# Nanobody substitutions at the surface of a CHAP domain

A histidine on one strand of the target, with a tyrosine and an arginine on a strand nearby, marks a site that also takes in helical valine and acidic loop residues. The target is a CHAP domain-containing protein from Denitrobaculum tricleocarpae, and the binder is a 115-residue nanobody. Nothing here is measured: structures and binding outcomes alike come from computation.

Target sequence: MKPAIHTGKRSLQCVPYAREVSSIGIRGDAWTWWRSAKGRYARGHTPEVGAVLVLSKTKRLRYGHLAVVAEVLNDREVLVHQANWLNRGRIHRYTPVVDVSPNNDWSSVRVWYTPGQKYGKRAYKVSGFIYPDTLEAKR

Starting nanobody: EVQLVESGGGLVQTGDSLRLSCAASGSTFRIHYAAWFRQAPGKQRELVARVMGKNFKDYADFAKVRFTISRDTAKQTVYLQMSSLRPEDTAVYYCAVYSRRRFYWGQGTQVTVSS

Predicted complex (target, then binder):
């Protein structure tokens, strides 16, 4: 699957889109999902299909960001589905994300810039991954 | 252990329809991601269709018009409705489900479309 941007009739924010394409029913600003998942969903620092990647709130990413892992390509690369990645609420499917942390702990990532067909220059801080399985007796 | 059981394959004529099923046995978990793949003789296994999360569906280009993926969450079953079948659709069709941080694969069901 190739990275693609889909044009819609109205803006989609990353949070409602993440709820739509994942099984994770958290609400609130993107950066708060990491905290809000505690005790409700498993959390970790390794990408898995269906997990929500949570980018931390920063000066340039005021509300953080959410993306849903669609594929794991290798130890350092995944494809994600997301909306509103610096792009007026547009949907971005199969966007590459690369782990650029020194220790391969997924603490810092760069995100593919689809119009330029290359990874963007800026590294983004990662809170972690929220997994779709709930913390129930049979998890 | 979760097992996937595929069914619904067979020998059909060009233009026919088939519905493939993939049932998860012994399962008490939700299917968060499911996909159908196919592999024709001498070719690489390729994605046909996938579902994930609440409402996401995606299809390979060859499948967009003729095939429909769906789920019955009560039965823990994934379906592939195939219509207007062509000889080039001849392949073994595999179901894949991602749940509890691992992939589960079926053994495949043969679909053969004669001219």
């Amino acid at each position: 699957m190739k990275p693609a941007i889909h044009t819609g009739k109205r803006s989609l924010q990353c949070v409602p889109y993440a709820r739509e394409v994942s099984s994770i029913g958290i609400r609130g600003d993107a950066w708060t999902w990491w905290r809000s998942a505690k005790g409700r969903y498993a959390r970790g620092h390794t990408p898995e299909v269906g997990a929500v990647l949570v980018l931390s709130k920063t000066k340039r990413l005021r509300y953080g960001h959410l993306a849903v892992v669609a594929e794991v390509l290798n130890d350092r690369e995944v494809l994600v589905h997301q909306a509103n990645w610096l792009n007026r609420g547009r949907i971005h499917r199969y966007t590459p994300v690369v782990d650029v942390s020194p220790n391969n702990d997924w603490s810092s990532v760069r995100v593919w810039y689809t119009p330029g067909q290359k990874y963007g220059k800026r590294a983004y801080k990662v809170s972690g991954f929220i997994y779709p399985d709930t913390l129930e007796a049979k998890r | 252990e979760v097992q996937l059981v595929e069914s619904g394959g067979g020998l059909v004529q060009t233009g026919d329809s088939l519905r493939l099923s993939c049932a998860a046995s012994g399962s008490t978990f939700r299917i968060h991601y499911a996909a159908w793949f196919r592999q024709a003789p001498g070719k690489q296994r390729e994605l046909v269709a996938r579902v994930m999360g609440k409402n996401f569906k995606d299809y390979a280009d060859f499948a967009k018009v003729r095939f429909t993926i769906s789920r019955d969450t009560a039965k823990q079953t994934v379906y592939l409705q195939m219509s207007s079948l062509r000889p080039e659709d001849t392949a073994v069709y595999y179901c894949a489900v991602y749940s509890r941080r691992r992939f589960y694969w079926g053994q495949g069901t043969q679909v053969t479309v004669s001219s």

Numbering is sequential along each chain, not by an antibody scheme. Each round alters the reference, the best design so far, which is initially the starting nanobody.

## Round 1: Y59E/Y98E

If Y59E/Y98E is made, binding is likely to be far poorer. Binder Tyr98, in CDR3, originally hydrogen-bonds to target Glu48 and rests against Val49, while CDR2 Tyr59 only grazes target Met1. The variant cannot be placed reliably, plausibly because Glu98 removes a ring and brings like charges together. The reference stands.

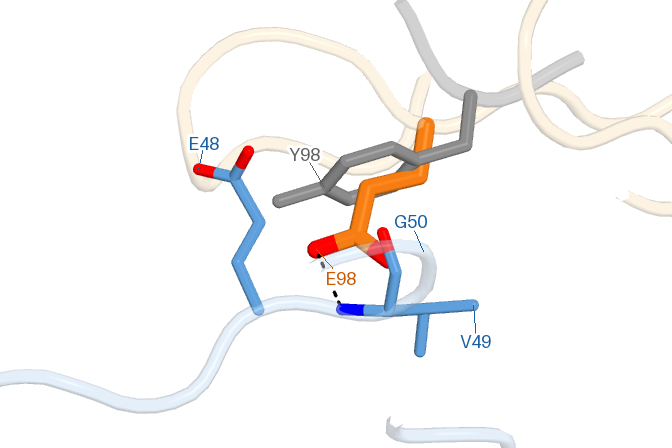
Y98E near target Glu48 and Val49, with the old side chain gray, the new one orange and target residues blue. Dashes in these pictures mark polar contacts in a single prediction; the text goes by what most predictions agree on, which may be fewer bonds.

## Round 2: F29L/M52L/F103K

Judged against the reference, F29L/M52L/F103K confers greatly diminished predicted binding. In the reference, CDR2 Met52 lies against target Val68 and Ala70, CDR3 Phe103 covers target Val49, and CDR1 Phe29 makes no lasting contact. No dependable complex emerges. Lysine seems a poor partner for valine, though the three effects cannot be separated. None is retained.

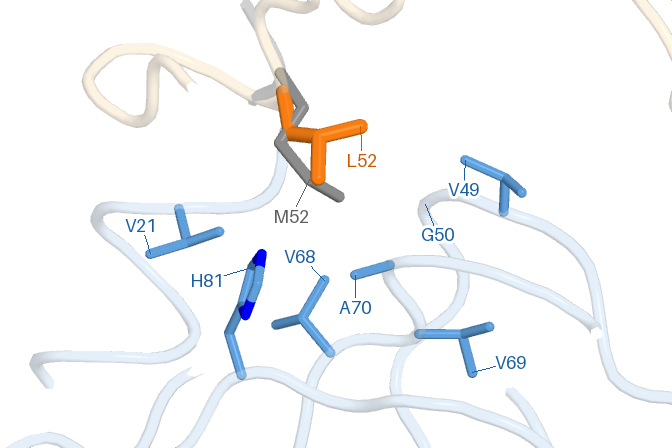
M52L with target Val68, Ala70 and their neighbors.

## Round 3: R100I/F103E

For R100I/F103E, the prediction is reduced binding. In CDR3, Ile100 forms a backbone hydrogen bond to target Asp133, which Arg100 only brushed, but Glu103 gives up the phenylalanine's contact with target Val49. Binder Lys54 and Asn55 also lose backbone bonds to target Ser22 and Glu20, respectively. These losses appear to outweigh the gain, and the reference is unchanged.

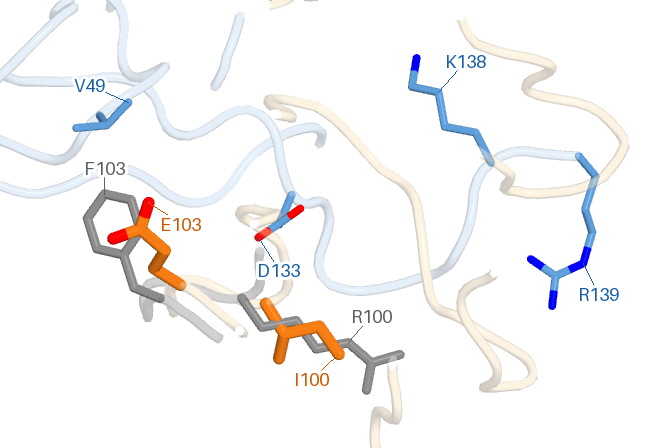
R100I/F103E with target Val49 and Asp133.

## Round 4: H32Y/N55D

After H32Y/N55D, the binder is expected to show a large loss in affinity. CDR1 His32 originally hydrogen-bonds to target Ser23 and Asp133 and sits against Pro132; CDR2 Asn55 pairs backbones with target Glu20. The variant's position is unresolved. Tyrosine may crowd the loops, and aspartate may repel Glu20. Both substitutions are dropped.

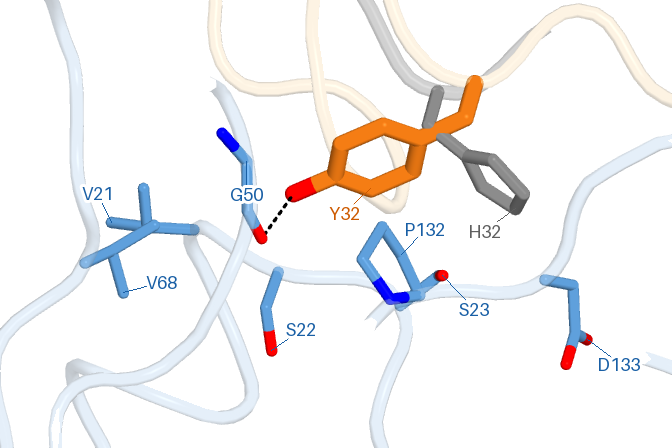
H32Y beside target Ser23, Pro132 and Asp133.

## Round 5: R50Y/M52L/R101G

With R50Y/M52L/R101G, binding is likely to be better. In CDR2, Tyr50 trades the arginine's salt bridge with target Glu71 for hydrogen bonds to target His81 and Tyr94, and also leans against Tyr94. Binder Leu52 keeps target Ala70 but not Val68. In CDR3, Gly101 surrenders the salt bridge to target Glu48 and the contact with Tyr131.

Tyrosine's ring and hydroxyl suit this polar, aromatic patch and offer a plausible, though not isolated, explanation. The result also suggests that M52L alone does not explain round 2. This design becomes the reference.

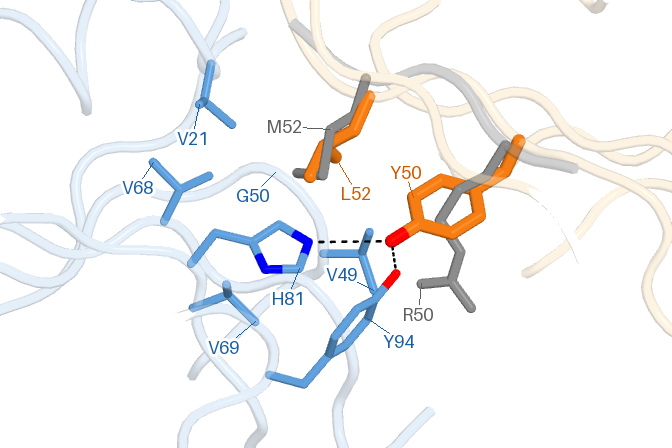
R50Y and M52L with target Val68, His81 and Tyr94.

## Round 6: F29Y/G53E/F56I

Relative to the new reference, F29Y/G53E/F56I sharply weakens predicted binding. CDR2 Phe56 normally nestles against target Val21, His81 and Arg93, Gly53 skims target residues 21–23, and Phe29 has no stable partner. The variant finds no clear docking position. Isoleucine lacks the flat ring, and glutamate may not fit where glycine sits. The set is discarded.

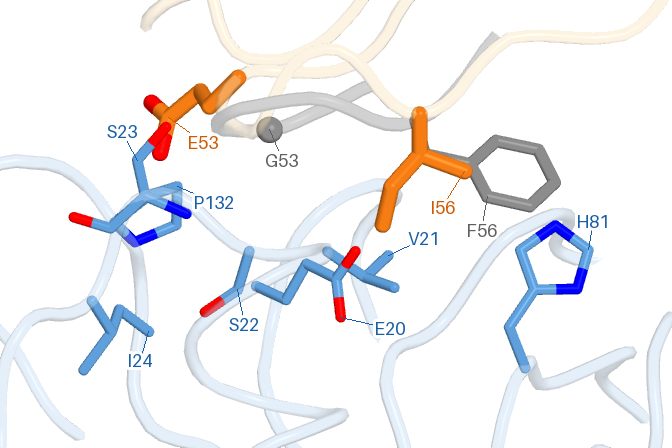
G53E and F56I, laid onto the earlier design's pose, near target Val21, Ser22, Ser23 and His81.

## Round 7: H32Y/Y50R/F56P

The computed call on H32Y/Y50R/F56P is much reduced binding. The substitutions replace the binder's contacts with target Ser23 and Pro132, His81 and Tyr94, and Val21 and Arg93 together, and proline also constrains the CDR2 backbone. With no trustworthy complex, the loss cannot be apportioned. The reference holds.

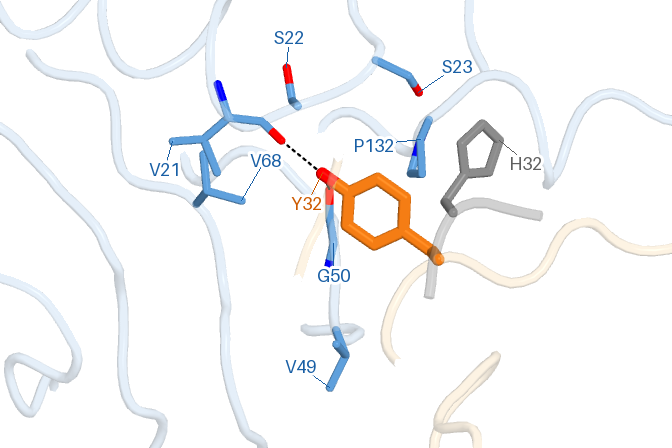
H32Y with target Ser22, Ser23 and Pro132.

## Round 8: H32R/N55A/Y98M

H32R/N55A/Y98M is expected to bring a steep fall in affinity. Binder Asn55 is by now only marginally engaged, whereas His32 still bonds to target Ser23 and Asp133, and Tyr98 lies over target Glu48 and Val49. The variant's placement is uncertain; long, flexible side chains may replace those two rings poorly. Nothing carries forward.

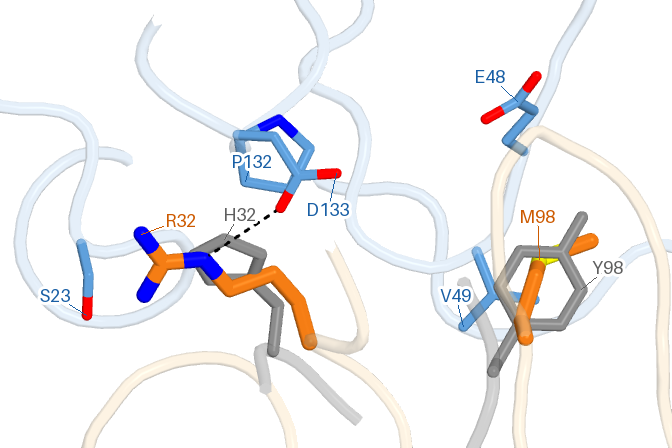
H32R and Y98M with target Ser23, Glu48, Val49 and Asp133.

## Round 9: Y33I/F56Y/G101R

If Y33I/F56Y/G101R is introduced, binding is likely to be much poorer. CDR1 Tyr33 loses the ring that meets target Val49, Phe56 gains a hydroxyl near target His81 and Arg93, and position 101, close to target Glu48, regains its original arginine. No reliable arrangement results, so the cause is unclear. The reference is kept.

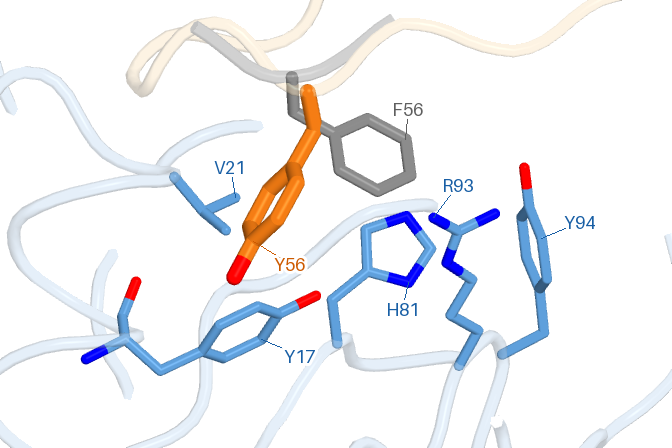
F56Y, laid onto the earlier design's pose, among target Val21, His81 and Arg93.

## Round 10: R30N/S99R

Compared with the reference, R30N/S99R confers improved predicted binding. CDR3 Ser99 has no consistent contact, but Arg99 forms a salt bridge with target Asp133. In CDR1, Asn30 loses the arginine's faint contact with target Ser23 and Asp133. A positive charge better placed for Asp133 is the probable benefit, although neither substitution is tested alone. Both enter the reference.

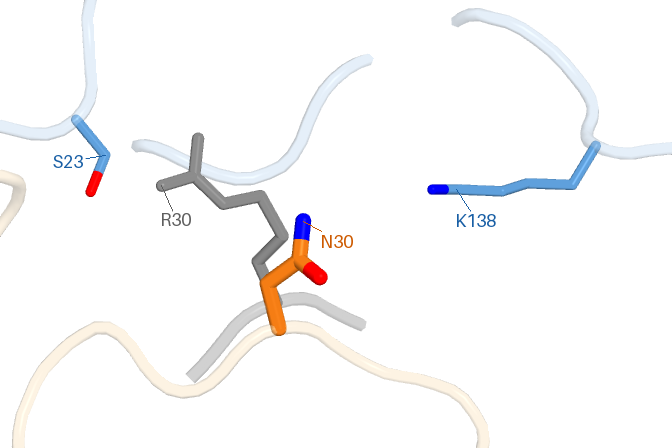
R30N with target Ser23 and Lys138.

## Round 11: K54A/D58T/G101N

For K54A/D58T/G101N, the forecast is strongly reduced binding. In the reference, CDR2 Lys54 pairs its backbone with target Val21 and Ser22, Asp58 hydrogen-bonds to target Tyr94, and Gly101 just reaches target Glu48. The variant has no well-defined pose. Alanine could in principle keep backbone bonds, so the shorter reach and lost charge of Thr58, or altered loop shapes, may matter. The substitutions are set aside.

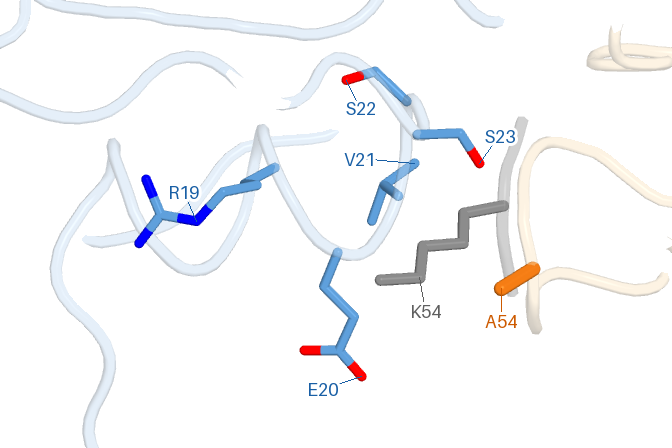
K54A alongside target Glu20, Val21 and Ser22.

## Round 12: F56D/Y59F/R99Q

After F56D/Y59F/R99Q, modelled affinity lies far below that of the reference. Asp56 puts a charge where a ring met target Val21, and neutral Gln99 cannot form the salt bridge to target Asp133. Binder Tyr59 hardly contacts the target, making the other two likelier causes, though the complex is too uncertain to confirm this. The reference remains.

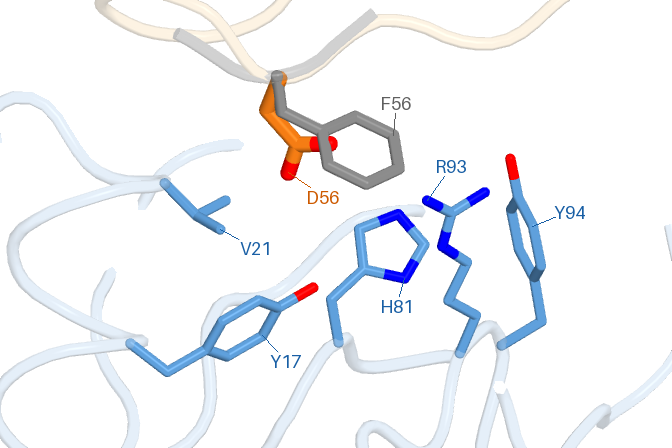
F56D, laid onto the earlier design's pose, with target Val21, His81 and Arg93.

## Round 13: Y50R/G53I

With Y50R/G53I, binding is likely to be far weaker, and no convincing complex forms. Binder Arg50 removes the tyrosine that bonds to target His81 and Tyr94, while Ile53 adds bulk beside target residues 21–23. Because the starting design docks with Arg50, crowding at position 53 is a reasonable suspect. Neither is adopted.

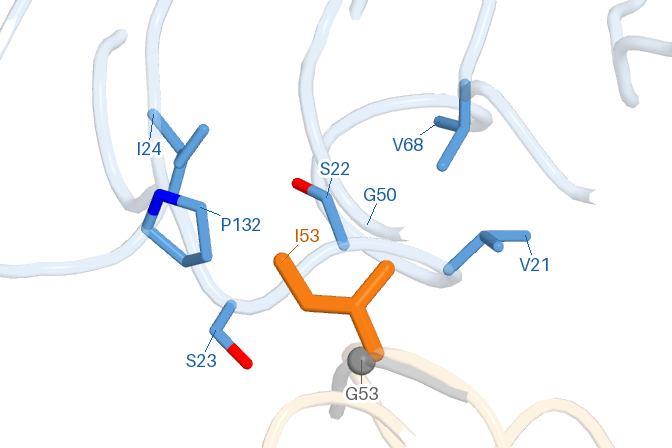
G53I, laid onto the earlier design's pose, next to target Val21, Ser22 and Ser23.

## Round 14: N55I/F56Y/Y59M

Against the reference, N55I/F56Y/Y59M greatly diminishes predicted binding. Binder Ile55 meets target Glu20 more closely than asparagine does, Tyr56 keeps target Val21 and His81 while hydrogen-bonding to Arg93, and Met59 stays peripheral. However, binder Leu52 shifts from target Ala70 to Val21, His32 loses its bond to target Ser23, and Lys54 loses its backbone bond to target Val21. The local gains seem to come at the cost of the wider fit, and the reference is retained.

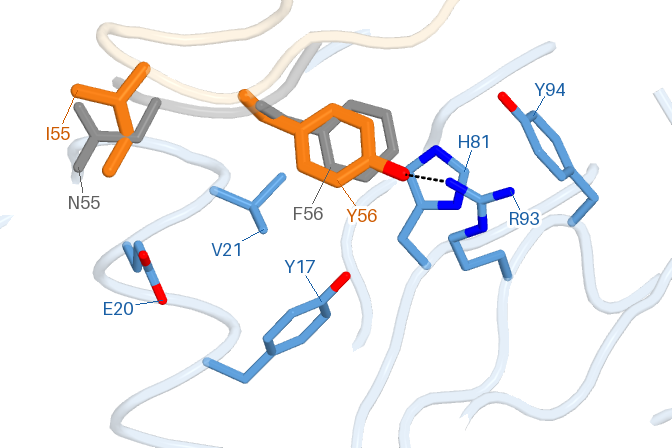
N55I and F56Y with target Glu20, Val21, His81 and Arg93.

## Round 15: Y50R/F56G

The prediction for Y50R/F56G is severely reduced binding. Both binder rings that meet target His81 are removed, along with their contacts to Tyr94, Val21 and Arg93. The variant cannot be docked with confidence, consistent with a need for aromatic cover here. It is not carried forward.

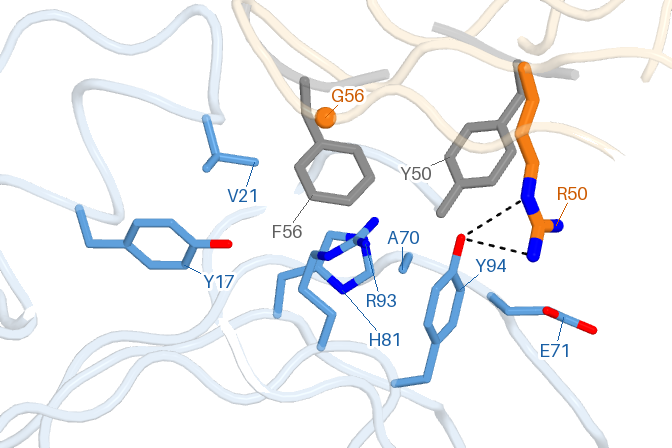
Y50R/F56G with target Val21, His81, Arg93 and Tyr94.

## What the predictions favor

The best design is that of round 10, carrying R30N/R50Y/M52L/S99R/R101G. Its interface is modelled with confidence, and it is predicted to bind far better than the start.

Final nanobody: EVQLVESGGGLVQTGDSLRLSCAASGSTFNIHYAAWFRQAPGKQRELVAYVLGKNFKDYADFAKVRFTISRDTAKQTVYLQMSSLRPEDTAVYYCAVYRRGRFYWGQGTQVTVSS

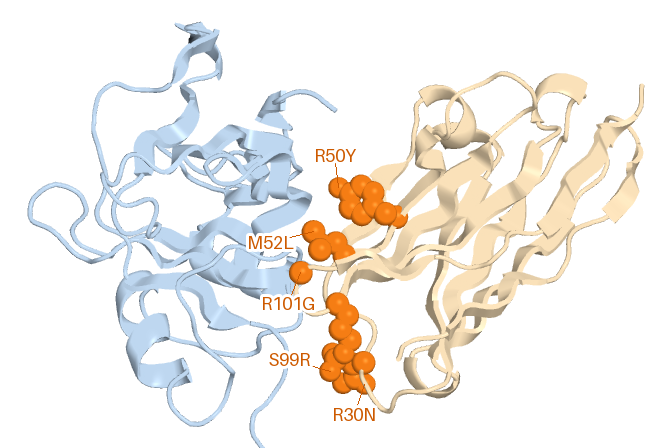
The final complex, with the target pale blue, the binder pale orange and side chains that differ from the start as orange spheres.

The predictions favor aromatic binder residues around target His81: Tyr50, which also bonds to target Tyr94, and Phe56, which also meets target Val21 and Arg93. Binder Asp58 supplies an acceptor for target Tyr94, Leu52 a nonpolar contact with target Ala70, and Lys54 backbone pairing with target Val21 and Ser22. Elsewhere, the favored design offers compact, polar His32 to target Ser23 and Pro132, the rings of Tyr33 and Tyr98 to target Val49, and positive Arg99 to target Asp133.

The computed results argue against replacing Phe56, even with tyrosine, enlarging Gly53 or His32, or putting charge at binder positions 98 and 103 beside target Val49. Since every round combines substitutions, these preferences are inferences from grouped changes.